Student: The target is a head-to-tail stopper protein from an unclassified Bosea, possibly just one domain: MSAFDDLDAMALDVAVGVFGDPCTIYPMKPGPAGRNGPTVEDESRDPLDDVPVIRSRWSERLQIGGQGMPTPTGAHKQGVAGQRHVASVKIVDLPWRPRQGDELAYNDDPGVRFRISEPMPDGLAGLHLGLTRIS

The starting binder is a 67-residue miniprotein: NELLYILDVAKEKSADSPEFSQKYRESMKRVEQMPAKSPEEIAKLQLKVIKELAEHYKKLKKEEANQ

Predicted starting complex, target first:
């Protein structure tokens, strides 16, 4: 890959190490009511504990191909009153890749739960997790 | 655009500390004042600034924890 990919990976590594906060990622799957119902724990994957992630807001700089972060509505702009949360993580810190519908909680505030709306790869080293608060 | 995103994260963290905010602004002036260079040279300076900001932030958090 290009020299920019190396620089990006080094920057992410430094940033996660200093600005990162630990979280827990819970694997989820569709429940008995199917895809339209509530999710349940996916026992085929172990929860990921103590994953260091940068907790931040959505940024135009996370645009893939210059079009912005994908959403279920197809829009890459934020809602008027809404605040979009992002968790940024190094791929090497993930034994498995979080999927849409998985859940995340920061260790310092475990009463607040987020659903991963869409994981967004960024180069070869990083993954940005769009988050929607559910609790 | 990963380097710029990381700089934005540092900017967000600067809201928590006047000392870090000053360091952030000083470091960004160095990037802005760089003579016109290739995109690769600009990215290398951005990475250097990110490392310096991260080190400064780490030092401040260590001092905060020791009070």
């Amino acid at each position: 890959m290009s020299a920019f990919d190396d620089l990006d990976a080094m920057a992410l590594d430094v940033a996660v190490g200093v600005f990162g906060d630990p979280c827990t990622i819970y694997p989820m799957k569709p429940g008995p009511a199917g895809r339209n119902g509530p999710t349940v724990e996916d026992e085929s994957r172990d929860p990921l504990d103590d994953v260091p992630v940068i907790r931040s807001r959505w940024s135009e700089r996370l645009q893939i191909g210059g079009q912005g972060m994908p959403t279920p509505t197809g829009a890459h702009k934020q809602g008027v009153a809404g605040q979009r949360h992002v968790a940024s993580v190094k791929i090497v810190d993930l034994p498995w890749r979080p999927r849409q519908g998985d859940e995340l909680a920061y260790n310092d505030d475990p009463g607040v739960r987020f659903r991963i709306s869409e994981p967004m790869p960024d180069g070869l080293a990083g993954l940005h997790l769009g988050l929607t608060r559910i609790s | 655009n990963e380097l710029l995103y990381i700089l934005d994260v540092a900017k967000e963290k600067s809201a928590d500390s006047p000392e870090f905010s000053q360091k952030y602004r000083e470091s960004m002036k160095r990037v802005e004042q760089m003579p016109a260079k290739s995109p690769e040279e600009i990215a290398k300076l951005q990475l250097k600034v990110i490392k310096e900001l991260a080190e400064h932030y780490k030092k401040l958090k260590k001092e905060e924890a020791n009070q």

Where do they meet?

Tutor: The binder's first and third helices lie against a largely hydrophobic helical stretch of the target, from Ala3 to Phe19. The first also reaches neighbouring strands, around target Ile54, Ser88, Asp122 and His128. All structures and binding changes here are predictions, not measurements. Each trial is compared with the parent sequence, the best design so far.

Student: First is N1D+Y5S+I6E. Binder Asn1 grazes target Arg61, Tyr5 hydrogen-bonds to target Ser56 and Ser88 and lies against His128, and Ile6 contacts target Ala11, Leu12 and Ala15. Should the variant keep, gain or lose binding?

Tutor: It is likely to lose a great deal, and no reliable complex emerges. Removing a ring while pushing a charge against hydrophobic residues could explain that.

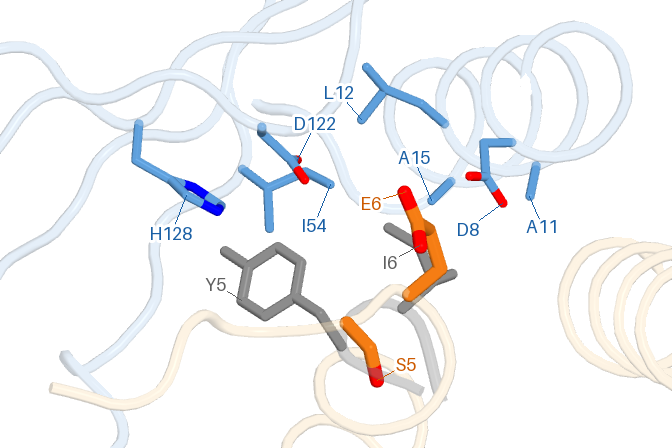
I6E and Y5S near target Ala11, Leu12, Ala15 and His128, with old side chains gray, new ones orange and target residues blue. Throughout, dashed lines are the polar contacts of just the one model drawn; the discussion ignores those that don't recur across predictions.

Student: Binder Glu2 touches target Asp8, hydrogen-bonds to His128 and sits near the like charge of Asp122. Does E2N improve binding?

Tutor: No, predicted binding stays about the same, so the parent sequence stands. Asn2 hydrogen-bonds to target Asp8 and Asp122, but the His128 bond and some packing elsewhere disappear, perhaps cancelling the benefit.

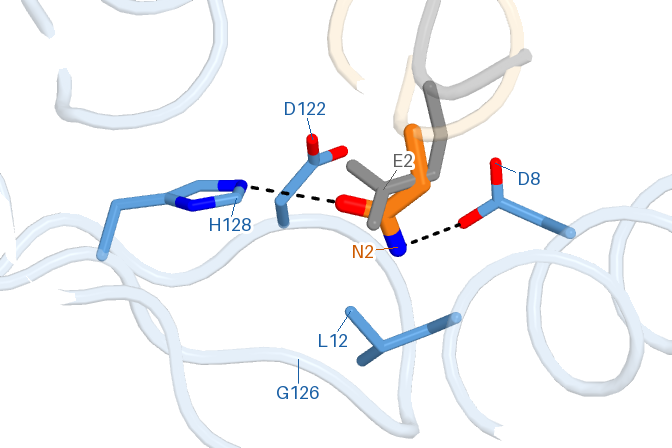
E2N beside target Asp8, Asp122 and His128.

Student: Binder Leu4 rests on target Arg61, while binder Asp8 and Glu12 form salt bridges with target Arg61 and Arg57. Is L4R+D8V+E12Y likely to hurt?

Tutor: Yes, it likely hurts badly, leaving no dependable binding geometry. Both salt bridges lose their acidic partners, and the new arginine may repel target Arg61.

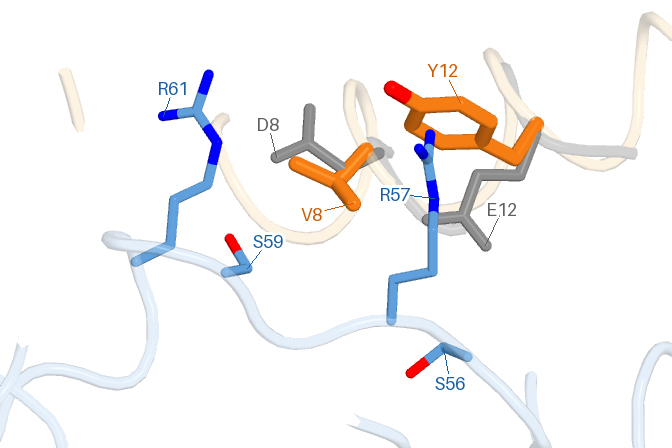
E12Y and D8V near target Arg57 and Arg61, with the variant laid onto the earlier design's pose.

Student: Binder Asn1 still brushes target Arg61, Glu2 sits by target Asp8, Asp122 and His128, and Gln22 has no lasting contact. What is expected of N1S+E2N+Q22R?

Tutor: It is likely to gain binding, and becomes the parent sequence. Binder Ser1 skims target Asp8 and Asp122, Asn2 and the Leu3 backbone hydrogen-bond to target Asp8, and Arg22 makes no stable contact. The helix start may be better seated, although E2N alone makes little difference.

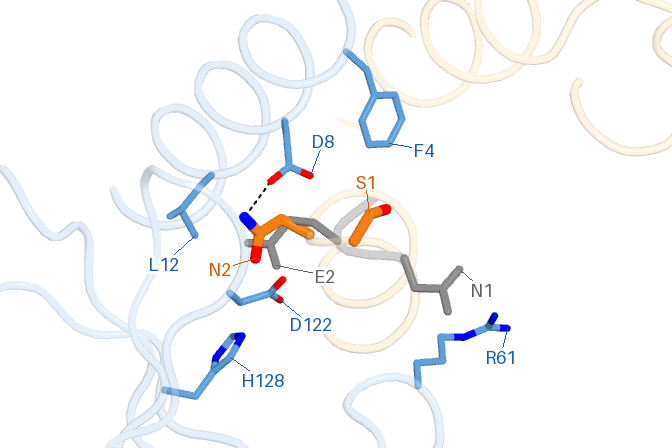
E2N and N1S near target Asp8, Arg61 and Asp122.

Student: Binder Leu4 leans on target Arg61. Does L4Y make it bind better?

Tutor: No, modelled binding hardly changes, and Leu4 stays. Tyrosine leans on the same arginine, apparently adding nothing useful.

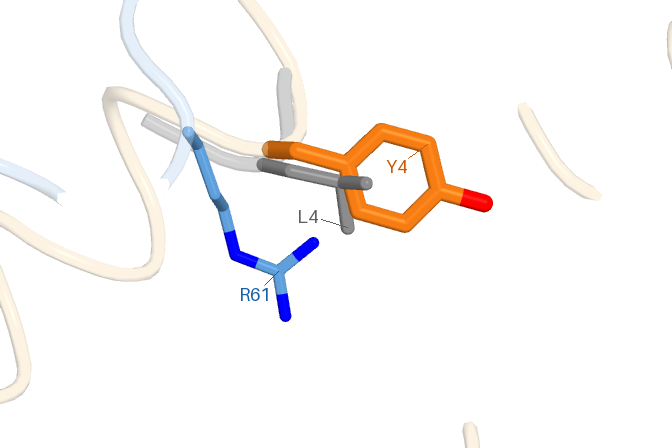
L4Y beside target Arg61.

Student: Binder Asn2 hydrogen-bonds to target Asp8, Glu40 grazes target Leu7, and Ala54 contacts target Val18. Would N2D+E40L+A54R harm the interaction?

Tutor: Yes, the predicted harm is large, with no trustworthy complex. Aspartate would face the target's acidic Asp8 and Asp122, and arginine may crowd Val18, though neither is tested alone.

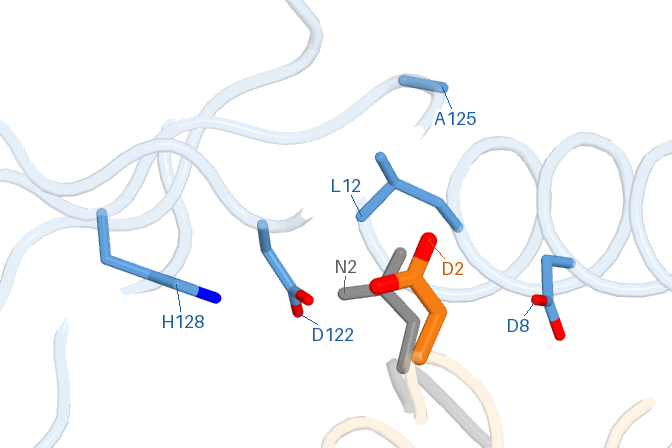
N2D near target Asp8, Asp122 and His128.

Student: Binder Tyr5 sits among target Ser56, Leu62, Ser88 and His128, Glu12 touches target Ser56, and Glu40 skims target Leu7. Does Y5D+E12K+E40D keep, gain or lose binding?

Tutor: It is expected to lose heavily, and no convincing arrangement appears. Again a small polar group replaces the ring at binder position 5, plausibly leaving a gap. Lys12 might also be repelled by target Arg57.

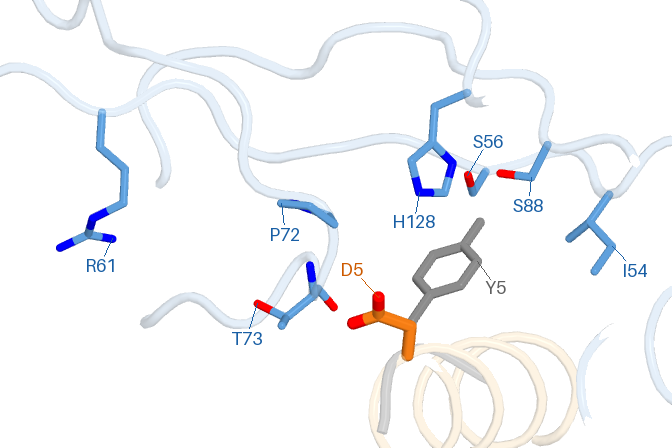
Y5D near target Ile54, Ser56, Ser88 and His128.

Student: Binder Pro39, on the third helix, now has no consistent target contact. Does P39R strengthen binding?

Tutor: Yes, predicted binding goes up, giving a new parent sequence. Arg39 lies against target Phe4, and binder Ala43 gains contact with target Leu7. Arginine's length and positive charge both suit an aromatic ring, which probably explains the gain.

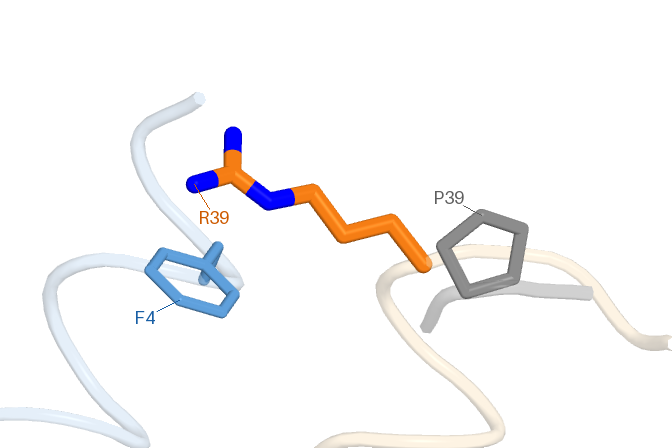
P39R beside target Phe4.

Student: Binder Leu4 touches target Arg61, Lys44 touches target Leu7, and Leu47 covers target Leu7, Met10 and Ala11. Is L4F+K44L+L47M likely to hurt?

Tutor: Yes, it likely does, so it is dropped. Binder Leu44 and Met47 keep the same partners, but Phe4 finds no steady one, and Leu3 and Ala43 lose contacts. The helices may sit less snugly despite the added hydrophobicity.

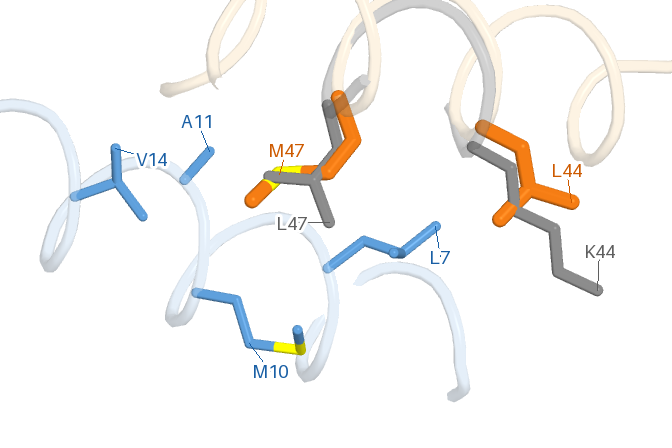
L47M and K44L against target Leu7, Met10 and Ala11.

Student: Next is L4N+Y5F+K13R. Binder Leu4 contacts target Arg61, Tyr5 hydrogen-bonds to target Ser56 and Ser88, and Lys13 lies on target Phe19. Which way should binding go?

Tutor: It is likely to rise, and all three replacements enter the parent sequence. Binder Asn4 lets go of target Arg61, while Phe5 nestles among target Ile54, Leu62, Ser88 and His128. Arg13 keeps target Phe19 and adds a hydrogen bond to the Arg55 backbone. The ring at position 5 seems to matter more than its hydroxyl, but the credit cannot be divided.

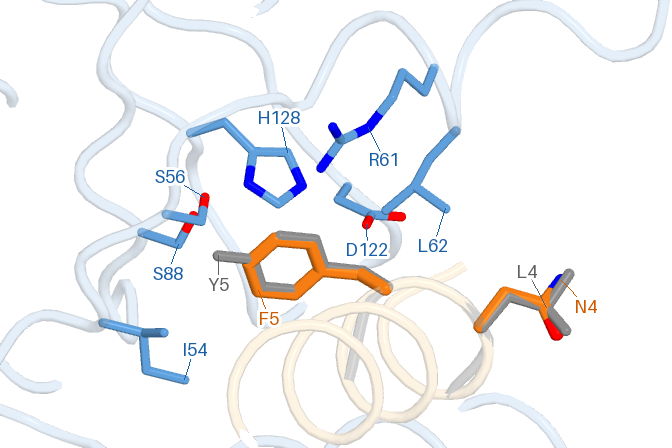
Y5F and L4N near target Ile54, Arg61, Ser88 and His128.

Student: Binder Gln33, on the second helix, has no regular target contact. Does Q33N help?

Tutor: No, computed binding stays about level, and Gln33 remains. Asparagine makes no stable contact either, as expected away from the interface.

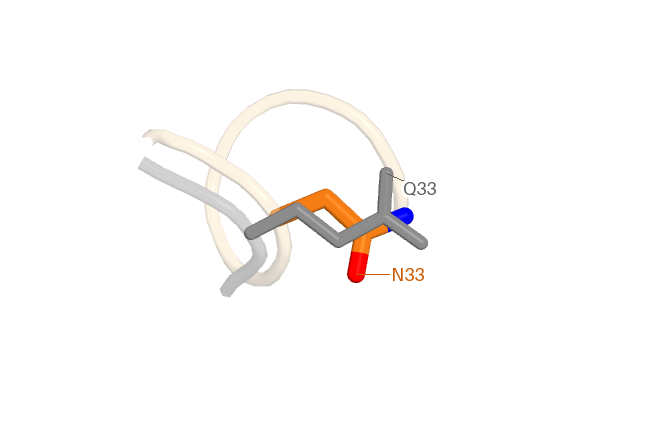
Q33N, with no target residue close enough to draw.

Student: Binder Ile6 contacts target Ala11, Leu12 and Ala15, Ala10 just reaches target Phe19, and Ser14 has no steady partner. Would I6A+A10F+S14M weaken the interaction?

Tutor: No, it should actually help, and this becomes the parent sequence. Binder Ala6 touches only target Ala11, Phe10 covers target Val18 and Phe19, and Met14 has no lasting contact. Binder Phe5 gains target Leu12 and Ile50 gains target Val14, while Glu12 loses its contacts. Shrinking one side chain and enlarging another a turn away may improve the hydrophobic fit.

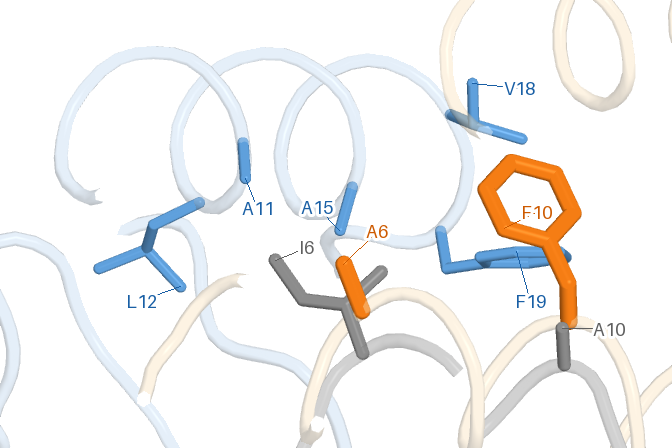
I6A and A10F along target Ala11, Leu12, Ala15, Val18 and Phe19.

Student: Binder Phe10 now covers target Val18 and Phe19, Glu12 is unengaged, and Ile50 rests on target Val14. Should F10Y+E12N+I50N keep, gain or lose binding?

Tutor: It is likely to lose binding, and is set aside. Binder Tyr10 retains only target Phe19, Asn50 merely brushes target Ala11 and Val14, and Asn12 stays unengaged. Polar groups probably suit this greasy surface poorly.

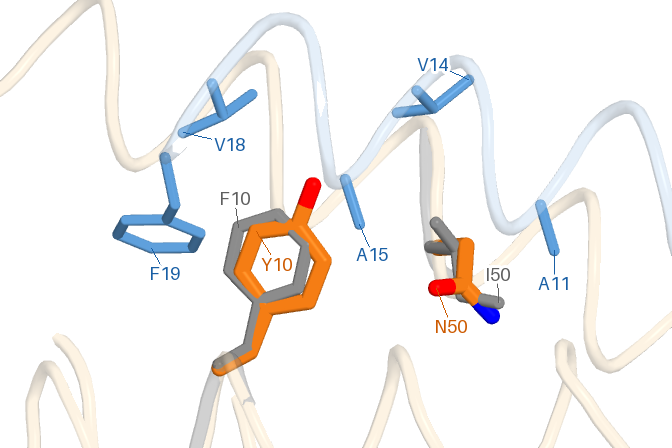
F10Y and I50N near target Val14, Val18 and Phe19.

Student: The binder's Ser1 backbone hydrogen-bonds to target Asp122, Asn2 bonds to target Asp8 and Asp122, and Tyr57 lies on target Val18 and Phe19. Does S1K+N2K+Y57V improve binding?

Tutor: No, it is predicted to bind worse, so the parent sequence holds. Val57 keeps the same partners, but the lysines end up by target Phe4, and the hydrogen bonds to both aspartates vanish. Opposite charge apparently cannot substitute for well-placed hydrogen bonds here.

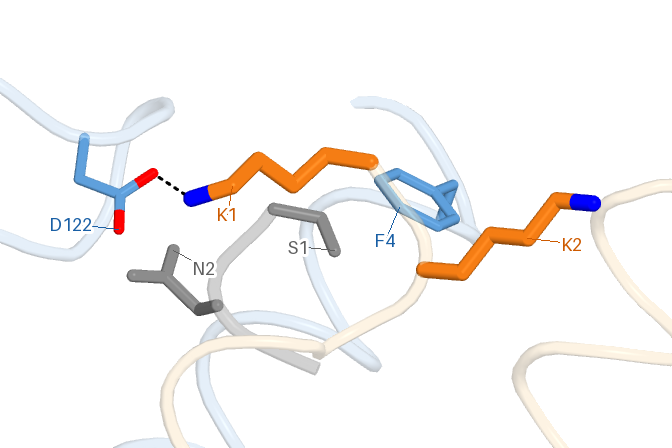
N2K and S1K with target Phe4 and Asp122, the old binder laid onto the new pose.

Student: Binder Val9 contacts target Phe19 and Ile54, Ala43 contacts target Phe4 and Leu7, and Tyr57 contacts target Val18 and Phe19. Is V9A+A43V+Y57I likely to hurt?

Tutor: Yes, it likely hurts severely, and is not kept. Binder Ala9 loses target Ile54 and scarcely reaches Phe19, while Val43 and Ile57 retain their partners. A cavity at position 9 and crowding at 43 are plausible, since binder Ser1, Leu3 and Glu40 also lose contacts.

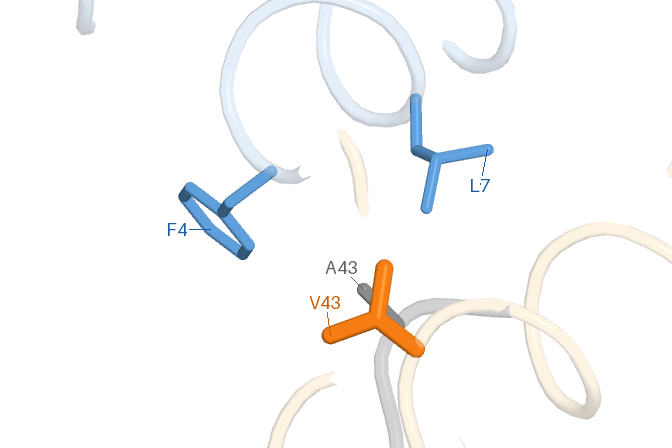
A43V against target Phe4 and Leu7.

Student: Binder Ala6 touches target Ala11, Lys44 touches target Leu7, and Lys51 grazes target Met10 and Val14. What is expected of A6I+K44Y+K51W?

Tutor: It is likely to lose binding, so the parent sequence stays. Binder Ile6 meets target Leu12 and Ala15, Tyr44 keeps target Leu7, and Trp51 rests on target Val14. However, binder Phe5 loses target Leu12 and Phe10 loses target Val18. The restored isoleucine may compete with those rings for room.

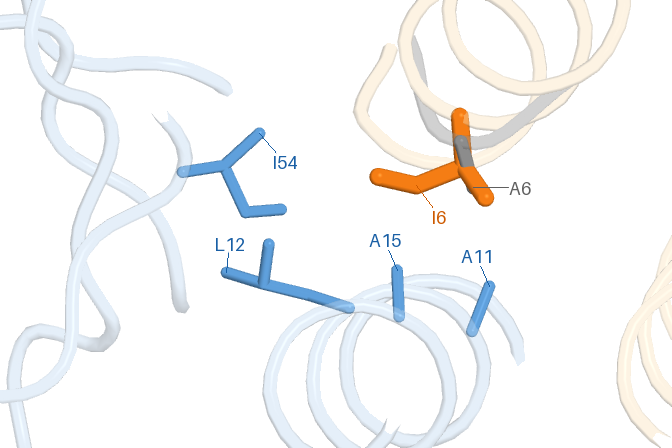
A6I near target Ala11, Leu12 and Ala15.

Student: Which design comes out best?

Tutor: The one carrying N1S+E2N+L4N+Y5F+I6A+A10F+K13R+S14M+Q22R+P39R, predicted to bind far better than the start, with a confidently modelled interface: SNLNFALDVFKERMADSPEFSRKYRESMKRVEQMPAKSREEIAKLQLKVIKELAEHYKKLKKEEANQ

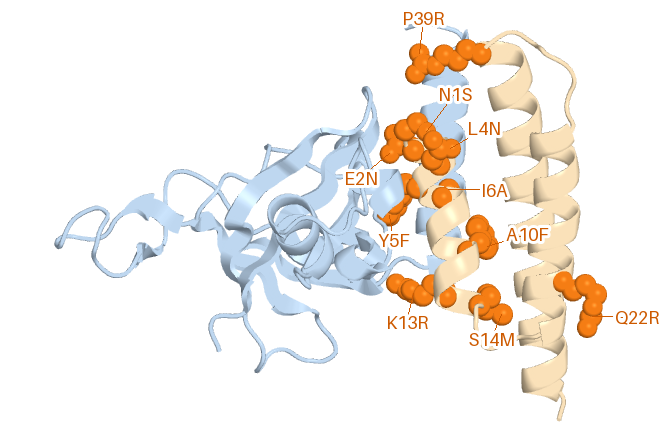
The final complex, with the target pale blue, the binder pale orange and side chains that differ from the start as orange spheres.

Student: So what does this target want from a binder?

Tutor: The predictions favor close hydrophobic packing with hydrogen bonds at the edges. On the binder's first helix, that means a ring at position 5 against target Leu12, Ile54 and His128, valine at 9 between target Phe19 and Ile54, and a small residue at 6 paired with phenylalanine at 10 over target Val18 and Phe19. Neutral Ser1 and Asn2 suit target Asp8 and Asp122, while binder Arg13 reaches the target's Arg55 backbone.

On the third helix, they favor arginine at 39 against target Phe4, the only gain traced to a single replacement. Binder Ala43, Leu47, Ile50 and Tyr57 cover the target helix from Phe4 to Phe19.

They disfavor charges at the binder's first two positions, small polar residues at 5, polar groups on the hydrophobic patch, shrinking Val9, and extra bulk where packing is already close. Those cautions are inferences from replacements made in groups.